User: The target is a DUF771 domain-containing protein: MSEWWSTKDVVKRYKHDMRWLKKNILEKPEFMEILRYRMVMYAGDGGKDWTFEPVKFSEFMRNYFPEIAKGIGE

The starting antibody Fv, numbered sequentially along each chain (H: heavy, L: light; target residues unprefixed), is: VH: QITLKESGPTLVKPTQTLTLTCTFSGFSLSTPGVLVSWIRQPPGKALEWLALILLKNLKYNNPSLKSRLTVTKDTSKNQVVLTMTNMDPVDTATYYCARGRSAAGLHYWGQGTLVTVSS VL: DIQMTQSPSSLSTSVGDRVTITCRASQGINKALAWYQQKPGKAPKLLIYEASKLQSGVASRFSGSGSGTDFTFTISSLQPEDVATYFCQQKFGLPDTFGQGTKLEIK

Here is the predicted structure of the unmutated complex.
Amino acid sequence: MSEWWSTKDVVKRYKHDMRWLKKNILEKPEFMEILRYRMVMYAGDGGKDWTFEPVKFSEFMRNYFPEIAKGIGE
Amino acid sequence: QITLKESGPTLVKPTQTLTLTCTFSGFSLSTPGVLVSWIRQPPGKALEWLALILLKNLKYNNPSLKSRLTVTKDTSKNQVVLTMTNMDPVDTATYYCARGRSAAGLHYWGQGTLVTVSS
Amino acid sequence: DIQMTQSPSSLSTSVGDRVTITCRASQGINKALAWYQQKPGKAPKLLIYEASKLQSGVASRFSGSGSGTDFTFTISSLQPEDVATYFCQQKFGLPDTFGQGTKLEIK
Repeated sequence: MSEWWSTKDVVKRYKHDMRWLKKNILEKPEFMEILRYRMVMYAGDGGKDWTFEPVKFSEFMRNYFPEIAKGIGE
Repeated sequence: QITLKESGPTLVKPTQTLTLTCTFSGFSLSTPGVLVSWIRQPPGKALEWLALILLKNLKYNNPSLKSRLTVTKDTSKNQVVLTMTNMDPVDTATYYCARGRSAAGLHYWGQGTLVTVSS
Repeated sequence: DIQMTQSPSSLSTSVGDRVTITCRASQGINKALAWYQQKPGKAPKLLIYEASKLQSGVASRFSGSGSGTDFTFTISSLQPEDVATYFCQQKFGLPDTFGQGTKLEIK
């Protein structure tokens, strides 16, 4: 059982607040197809807060949003 | 119009490796958010999800078949390829590739290709 | 793996009748459930996603409901063209398992 990232972890890693991440990534229908339930638990899907599976979600970000994924440690 | 088409052998002998290709028309696999799934259906039986691929490094295989399955994406040919090793008569099925457009559903399906495994 | 159990396995009824098919998940899957129609020799067609949302271009006589473990698919008034096999699929956890199907026939 692996530890999933919180919204604070994701905001810090990608240097965008959740409002931006939701508008541009997380709530885009085309991306929700793979993200929801599998690597992102959206607020309300199983708890009150968003959580992110670190390995799958970081790979998604690295491949689809490389400019953002290059933030810290790139 | 978006279409998917499966191609490959229709008859395979036990122990051989099956290679199936899914070719997209009317749409580019380089488009962000295109997830391709492979599903099979033995004659008269339930659909079984096999694998998915979103990115060359973001892919998942059904654990019950994990070591037998390889899925790859060739955006230059607009194709996704499924390879399944050590075929057995129980693997006889119609094989589909499919793609979702809406959250949580597979909206586009190929016509399917029947693969028979027998000696 | 999350197992999906469909009921009934087959159903024979008359044009105009209300049809109800159920799926039960072996664990909670929220609303991560889709319903498909499959006619002989054809690929499945998506009807319902997220348990209750009607796919674009699908007739309004089809509907879905449920959340958690128990889900219902309904055809309000059966039409001749609705003869098919119907499947549910969960998309909550990989592998994305399907129900075994319900074969629907007209008397």

All structures and binding effects are computed, not measured.

True or false: H:K56R+H:L58M+L:N30S would boost predicted affinity.

Reply: True, it goes up, and this mutant becomes the reference for further edits. H:M58 keeps leucine's contact with F60 and also reaches M39, perhaps through its flexibility. L:S30 still rests against Y37 and adds a hydrogen bond to the D45 backbone. Neither residue at H:56 makes a lasting contact.

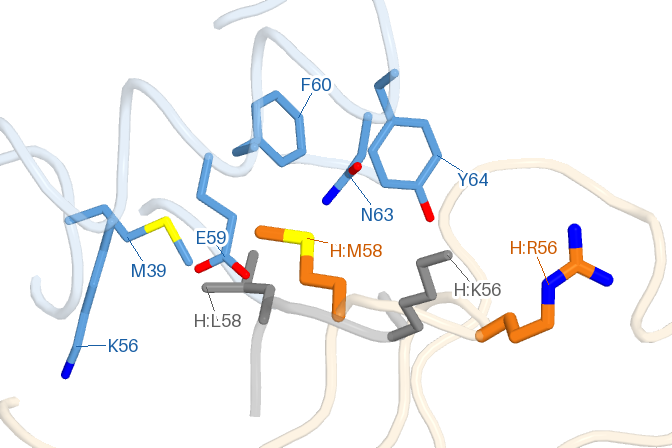
H:L58M and H:K56R near M39, F60 and Y64, with old side chains gray, new ones orange and target residues blue. In every panel, a dashed line is a polar contact in that particular model; the text counts only contacts that most of the models share.

User: Consider H:L35I+H:L55Y+L:E50Y. Does it raise, lower, or preserve binding?

Reply: It sharply lowers predicted binding. In the reference, H:L35 meets E33 and I34, H:L55 meets N63 and Y64, and L:E50 forms a salt bridge with R36. Tyrosine cannot keep that bridge, but the mutant has no reliable pose, so the cause is uncertain.

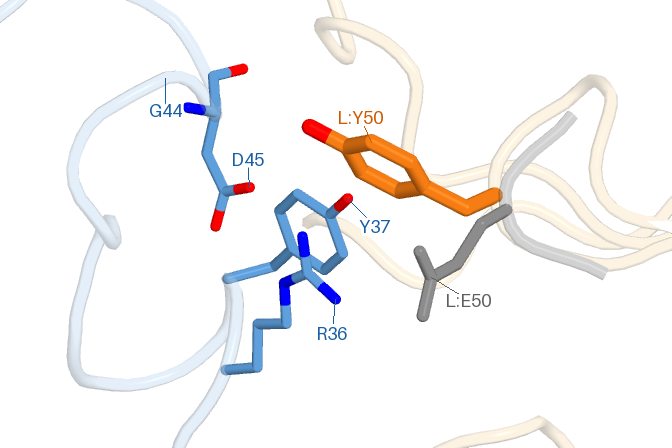
L:E50Y overlaid on the reference pose, near R36 and Y37.

User: Can H:A104R be regarded as beneficial?

Reply: Yes, it is predicted to help, and it is carried forward. Like alanine, arginine only grazes E33. Nearby, H:R101 gains a salt bridge with E30 and packing against P29, while H:S102 bonds to P29 backbone to backbone. The benefit may come indirectly, through the loop.

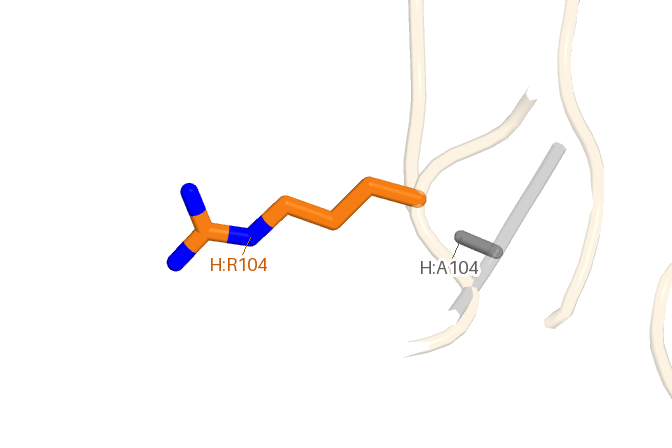
H:A104R in close-up.

User: Would H:Y60F make the binder better?

Reply: Probably not; predicted binding looks unchanged, and the reference stays. The tyrosine has no steady partner. Without the hydroxyl, the ring merely brushes I34 and M39, though L:F92 picks up M41.

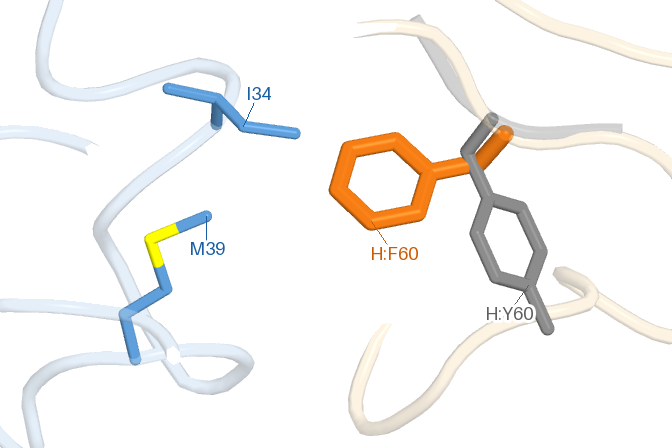
H:Y60F near I34 and M39, with the old binder overlaid on the new pose.

User: Indicate whether H:Y60F+H:S102G+L:K91G+L:P95Q raises, lowers, or preserves binding.

Reply: It raises predicted binding and becomes the reference. L:K91G gives up a salt bridge with E33 but removes a positive charge beside R38, plausibly easing repulsion. H:G102 loses serine's contacts with P29 and M32, and L:95 remains unengaged.

The pose shifts: H:F60 now lies against R38 and K56, H:P32 meets E30 and I34, and H:R56 bonds to the N63 backbone, while H:L35 and H:L52 release I34. Since H:Y60F alone is neutral, the gain appears to need at least one companion edit.

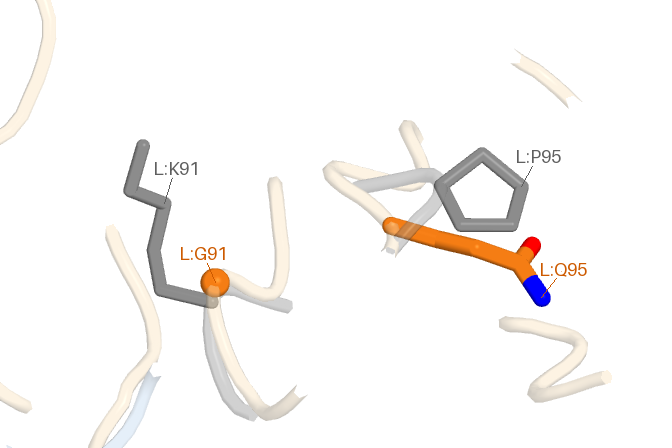
L:K91G and L:P95Q, with the old binder overlaid on the new pose.

User: True or false: H:L55P+H:R56M+L:I29V would boost affinity.

Reply: True, predicted affinity goes up, making this the reference. H:M56 loses arginine's side-chain hydrogen bond but retains its backbone bond to N63 and packing against N63 and Y64. H:P55 withdraws from Y64, though proline may stiffen the loop. L:29 makes no steady contact either way, while the L:G93 backbone gains a bond to R38. No single edit can be credited.

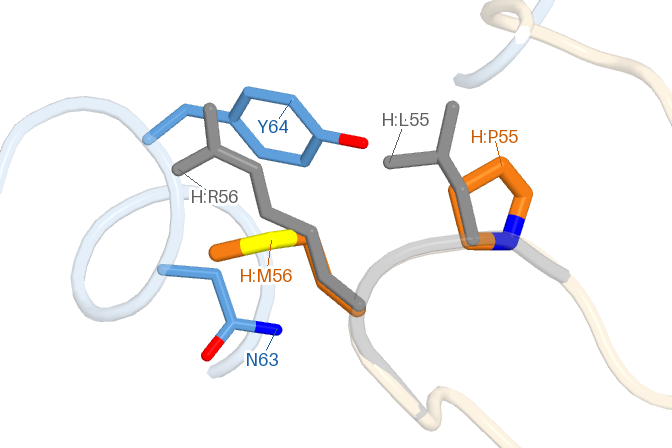
H:R56M and H:L55P beside N63 and Y64.

User: Consider L:L94D. Does it raise, lower, or preserve binding?

Reply: It lowers predicted binding. Leucine lies against E53 and K56, whereas aspartate only skims R38, and the bond between L:G93 and R38 disappears. A short acid probably covers the hydrocarbon parts of those side chains poorly, and E53 may repel it.

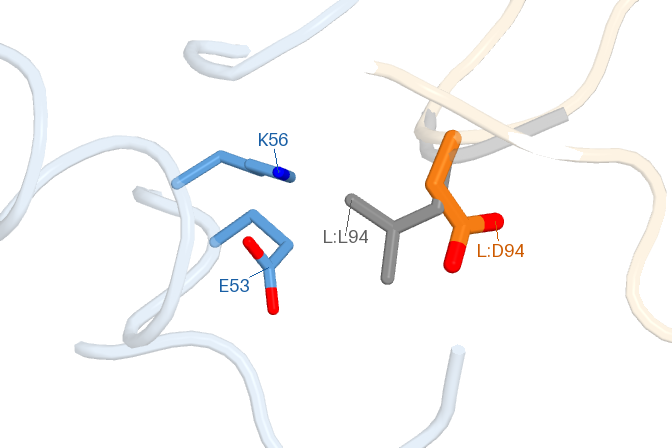
L:L94D beside E53 and K56.

User: Can H:G33E+H:L54P+H:N57H+L:F92S be regarded as beneficial?

Reply: No, it is predicted to be highly detrimental, with no dependable pose. The original heavy-chain residues touch the target only lightly, but L:F92 nestles against W4, Y37 and M41. Losing that ring could be costly, as could the backbone effects of removing glycine or adding proline.

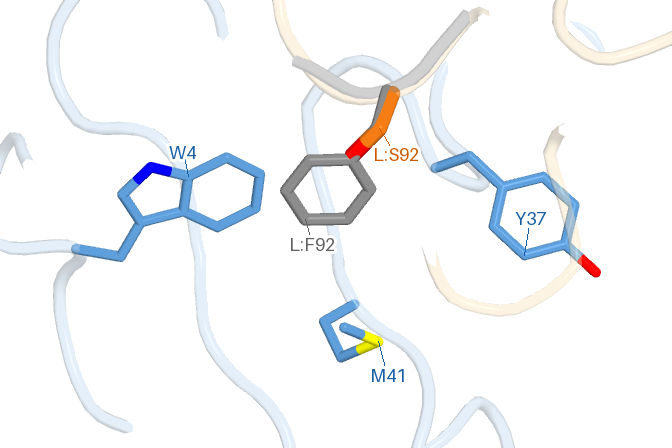
L:F92S overlaid on the reference pose, near W4, Y37 and M41.

User: Would H:M56K+H:R104A+L:F92K make the binder better?

Reply: Probably not; the prediction looks worse. H:R104 forms a salt bridge with E33 in the current reference, and alanine forfeits it, although H:R101 takes over. H:K56 keeps its packing but loses the backbone bond to N63. L:K92 holds W4 and M41 but not Y37, suggesting that a ring fits better. H:P32 also leaves E30 and I34.

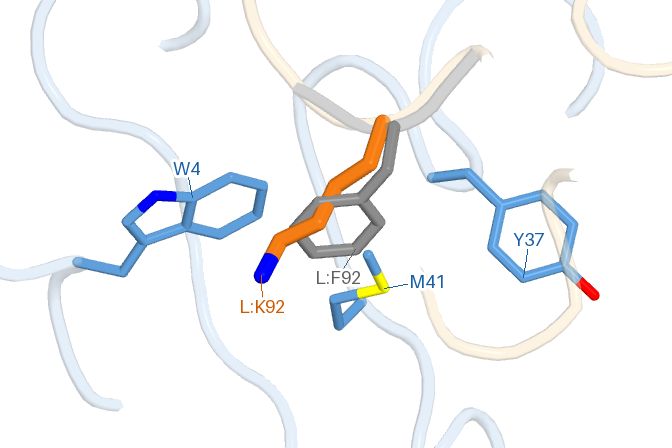
L:F92K beside W4, Y37 and M41.

User: Indicate whether L:L94Y raises, lowers, or preserves binding.

Reply: It greatly lowers predicted binding. Leucine's packing against E53 and K56 gives way to glancing contacts with R38 and K56. H:P32 also loses I34, H:F60 loses R38, and L:F92 loses Y37, so the bulky ring seems to unsettle the wider interface.

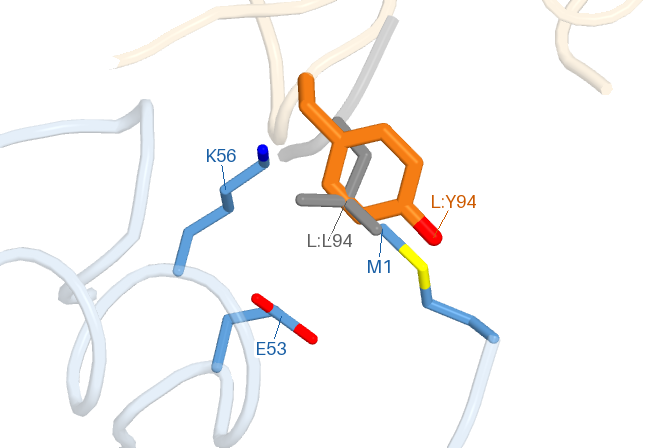
L:L94Y near M1, E53 and K56.

User: True or false: H:R101H+H:R104H+L:E50H would boost affinity.

Reply: False; predicted affinity falls steeply. Histidine, shorter than arginine and mostly neutral, loses the salt bridge from H:104 to E33, a plausible contributor. H:101 still grazes E33 and L:50 still meets Y37, but L:G93 loses its bond to R38.

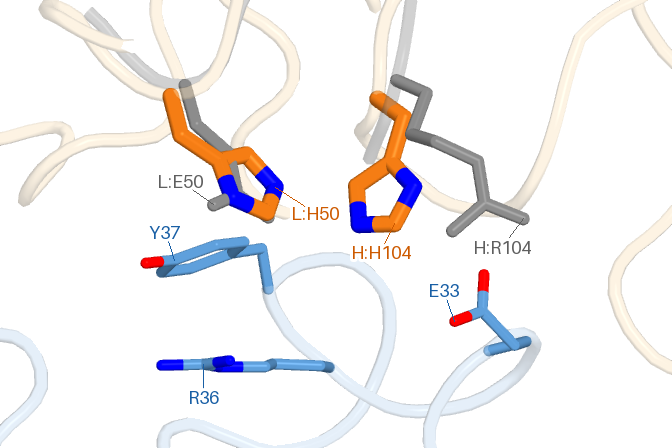
L:E50H and H:R104H near E33, R36 and Y37.

User: Consider H:L52K+H:F60Y+L:G93N+L:L94D. Does it raise, lower, or preserve binding?

Reply: It lowers predicted binding severely, despite new polar contacts. H:Y60 trades packing on R38 for a hydrogen bond, L:N93 bonds to K56 instead of R38, and L:D94 leaves E53 but forms a salt bridge with K56. However, H:K52 puts a positive charge near R38, which leucine only brushed. That repulsion may outweigh the gains, along with H:M58 leaving E59 and F60 and H:M56 losing its bond to N63.

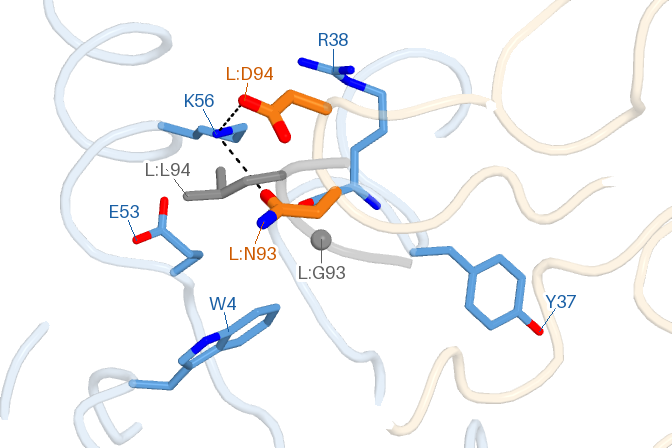
L:G93N and L:L94D near Y37, R38, E53 and K56.

User: Can L:Q27M be regarded as beneficial?

Reply: No, it is predicted to be inconsequential and is not kept. Both glutamine and methionine scarcely reach M1, so the added hydrophobicity probably has little to engage.

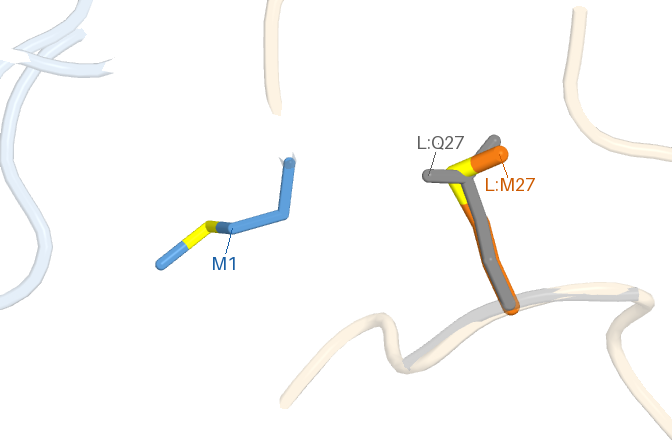
L:Q27M beside M1.

User: Would H:L54R+H:F60P+L:L94Y make the binder better?

Reply: Probably not; the prediction looks far worse and offers no trustworthy pose. L:L94Y, which replaces the leucine against E53 and K56, is already damaging alone. H:F60P removes the ring lying on R38 and K56, and H:L54R could bring a like charge to a position bordering R38.

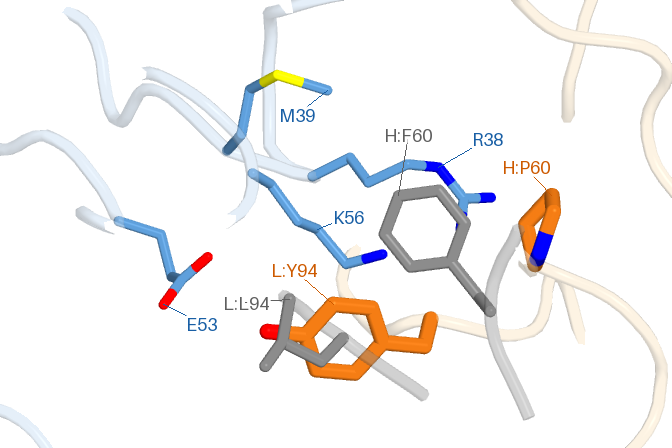
L:L94Y and H:F60P overlaid on the reference pose, near R38, E53 and K56.

User: Indicate whether H:M56P+H:R101P+L:L94F raises, lowers, or preserves binding.

Reply: It lowers predicted binding by a wide margin. H:P56 keeps its packing but, lacking an amide hydrogen, loses the backbone bond to N63. L:F94 swaps E53 for R38, perhaps too bulky, like tyrosine. H:P101 trades a faint E33 contact for a backbone bond to R38, yet H:M58 loses F60 and H:K59 loses its backbone bond to K56.

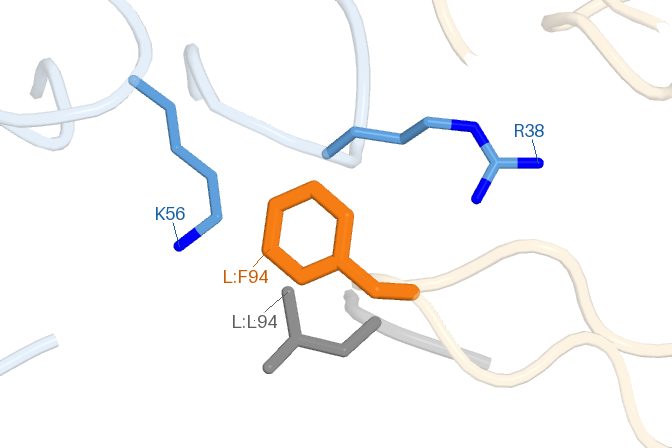
L:L94F near R38 and K56, with the old binder overlaid on the new pose.

User: True or false: H:M58F+H:K59N+L:S30R would boost affinity.

Reply: False; predicted affinity drops sharply. H:F58 adds K56 to methionine's partners, and L:R30 leaves Y37 to stretch along D45, G46 and G47, bonding to the Y42 and D49 backbones. But the backbone bonds from H:59 to K56 and from H:M56 to N63 vanish, as does the H:P32 packing. The larger side chains may gain local contacts at the expense of overall fit.

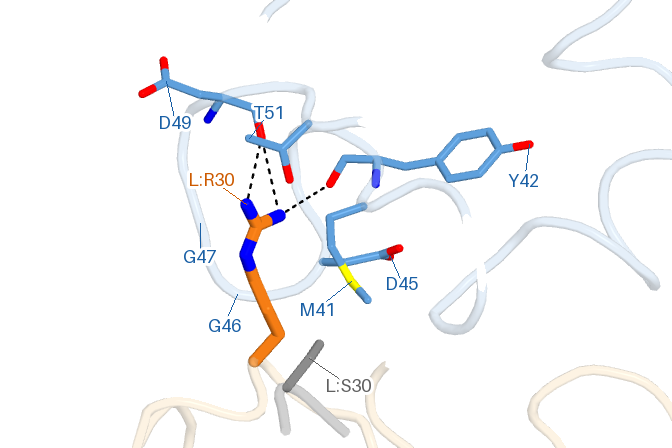
L:S30R near M41, Y42, D45 and D49.

User: Which design is best overall?

Reply: The reference established by H:L55P+H:R56M+L:I29V, which has a confidently modelled interface and far better predicted binding than the start: VH: QITLKESGPTLVKPTQTLTLTCTFSGFSLSTPGVLVSWIRQPPGKALEWLALILPMNMKFNNPSLKSRLTVTKDTSKNQVVLTMTNMDPVDTATYYCARGRGARGLHYWGQGTLVTVSS VL: DIQMTQSPSSLSTSVGDRVTITCRASQGVSKALAWYQQKPGKAPKLLIYEASKLQSGVASRFSGSGSGTDFTFTISSLQPEDVATYFCQQGFGLQDTFGQGTKLEIK

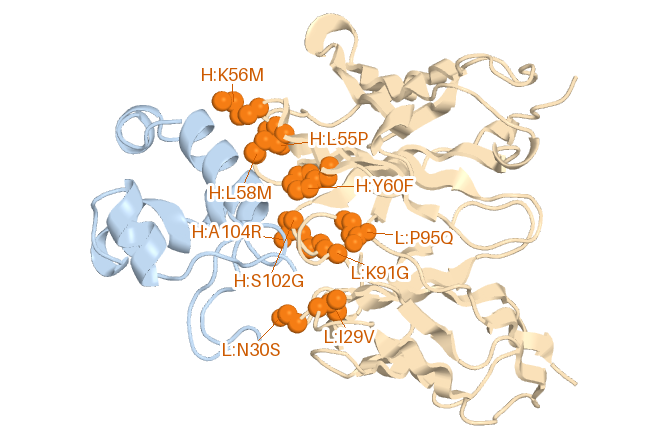
The final complex, with the target pale blue, the binder pale orange and changed side chains as orange spheres.

User: What does this target want from a binder?

Reply: The predictions favor well-sized nonpolar side chains, even against charged residues. The clearest case is leucine at L:94 against E53 and K56, where aspartate and tyrosine each hurt alone. Arginine at H:104, near E33, also has support from a single edit.

Combined edits and modelled contacts suggest the rest: phenylalanine at L:92 against W4, Y37 and M41, and at H:60 against R38 and K56; methionine at H:58 against M39 and F60, and at H:56 against N63 and Y64; and a small polar serine at L:30 by Y37 and D45. H:P32 covers E30 and I34, while acidic L:D96 pairs with R38.

The predictions also favor preserving the backbone hydrogen bonds of H:M56, H:K59 and L:G93. They argue against positive charge beside R38, aromatic rings at L:94, and new contacts that displace established ones.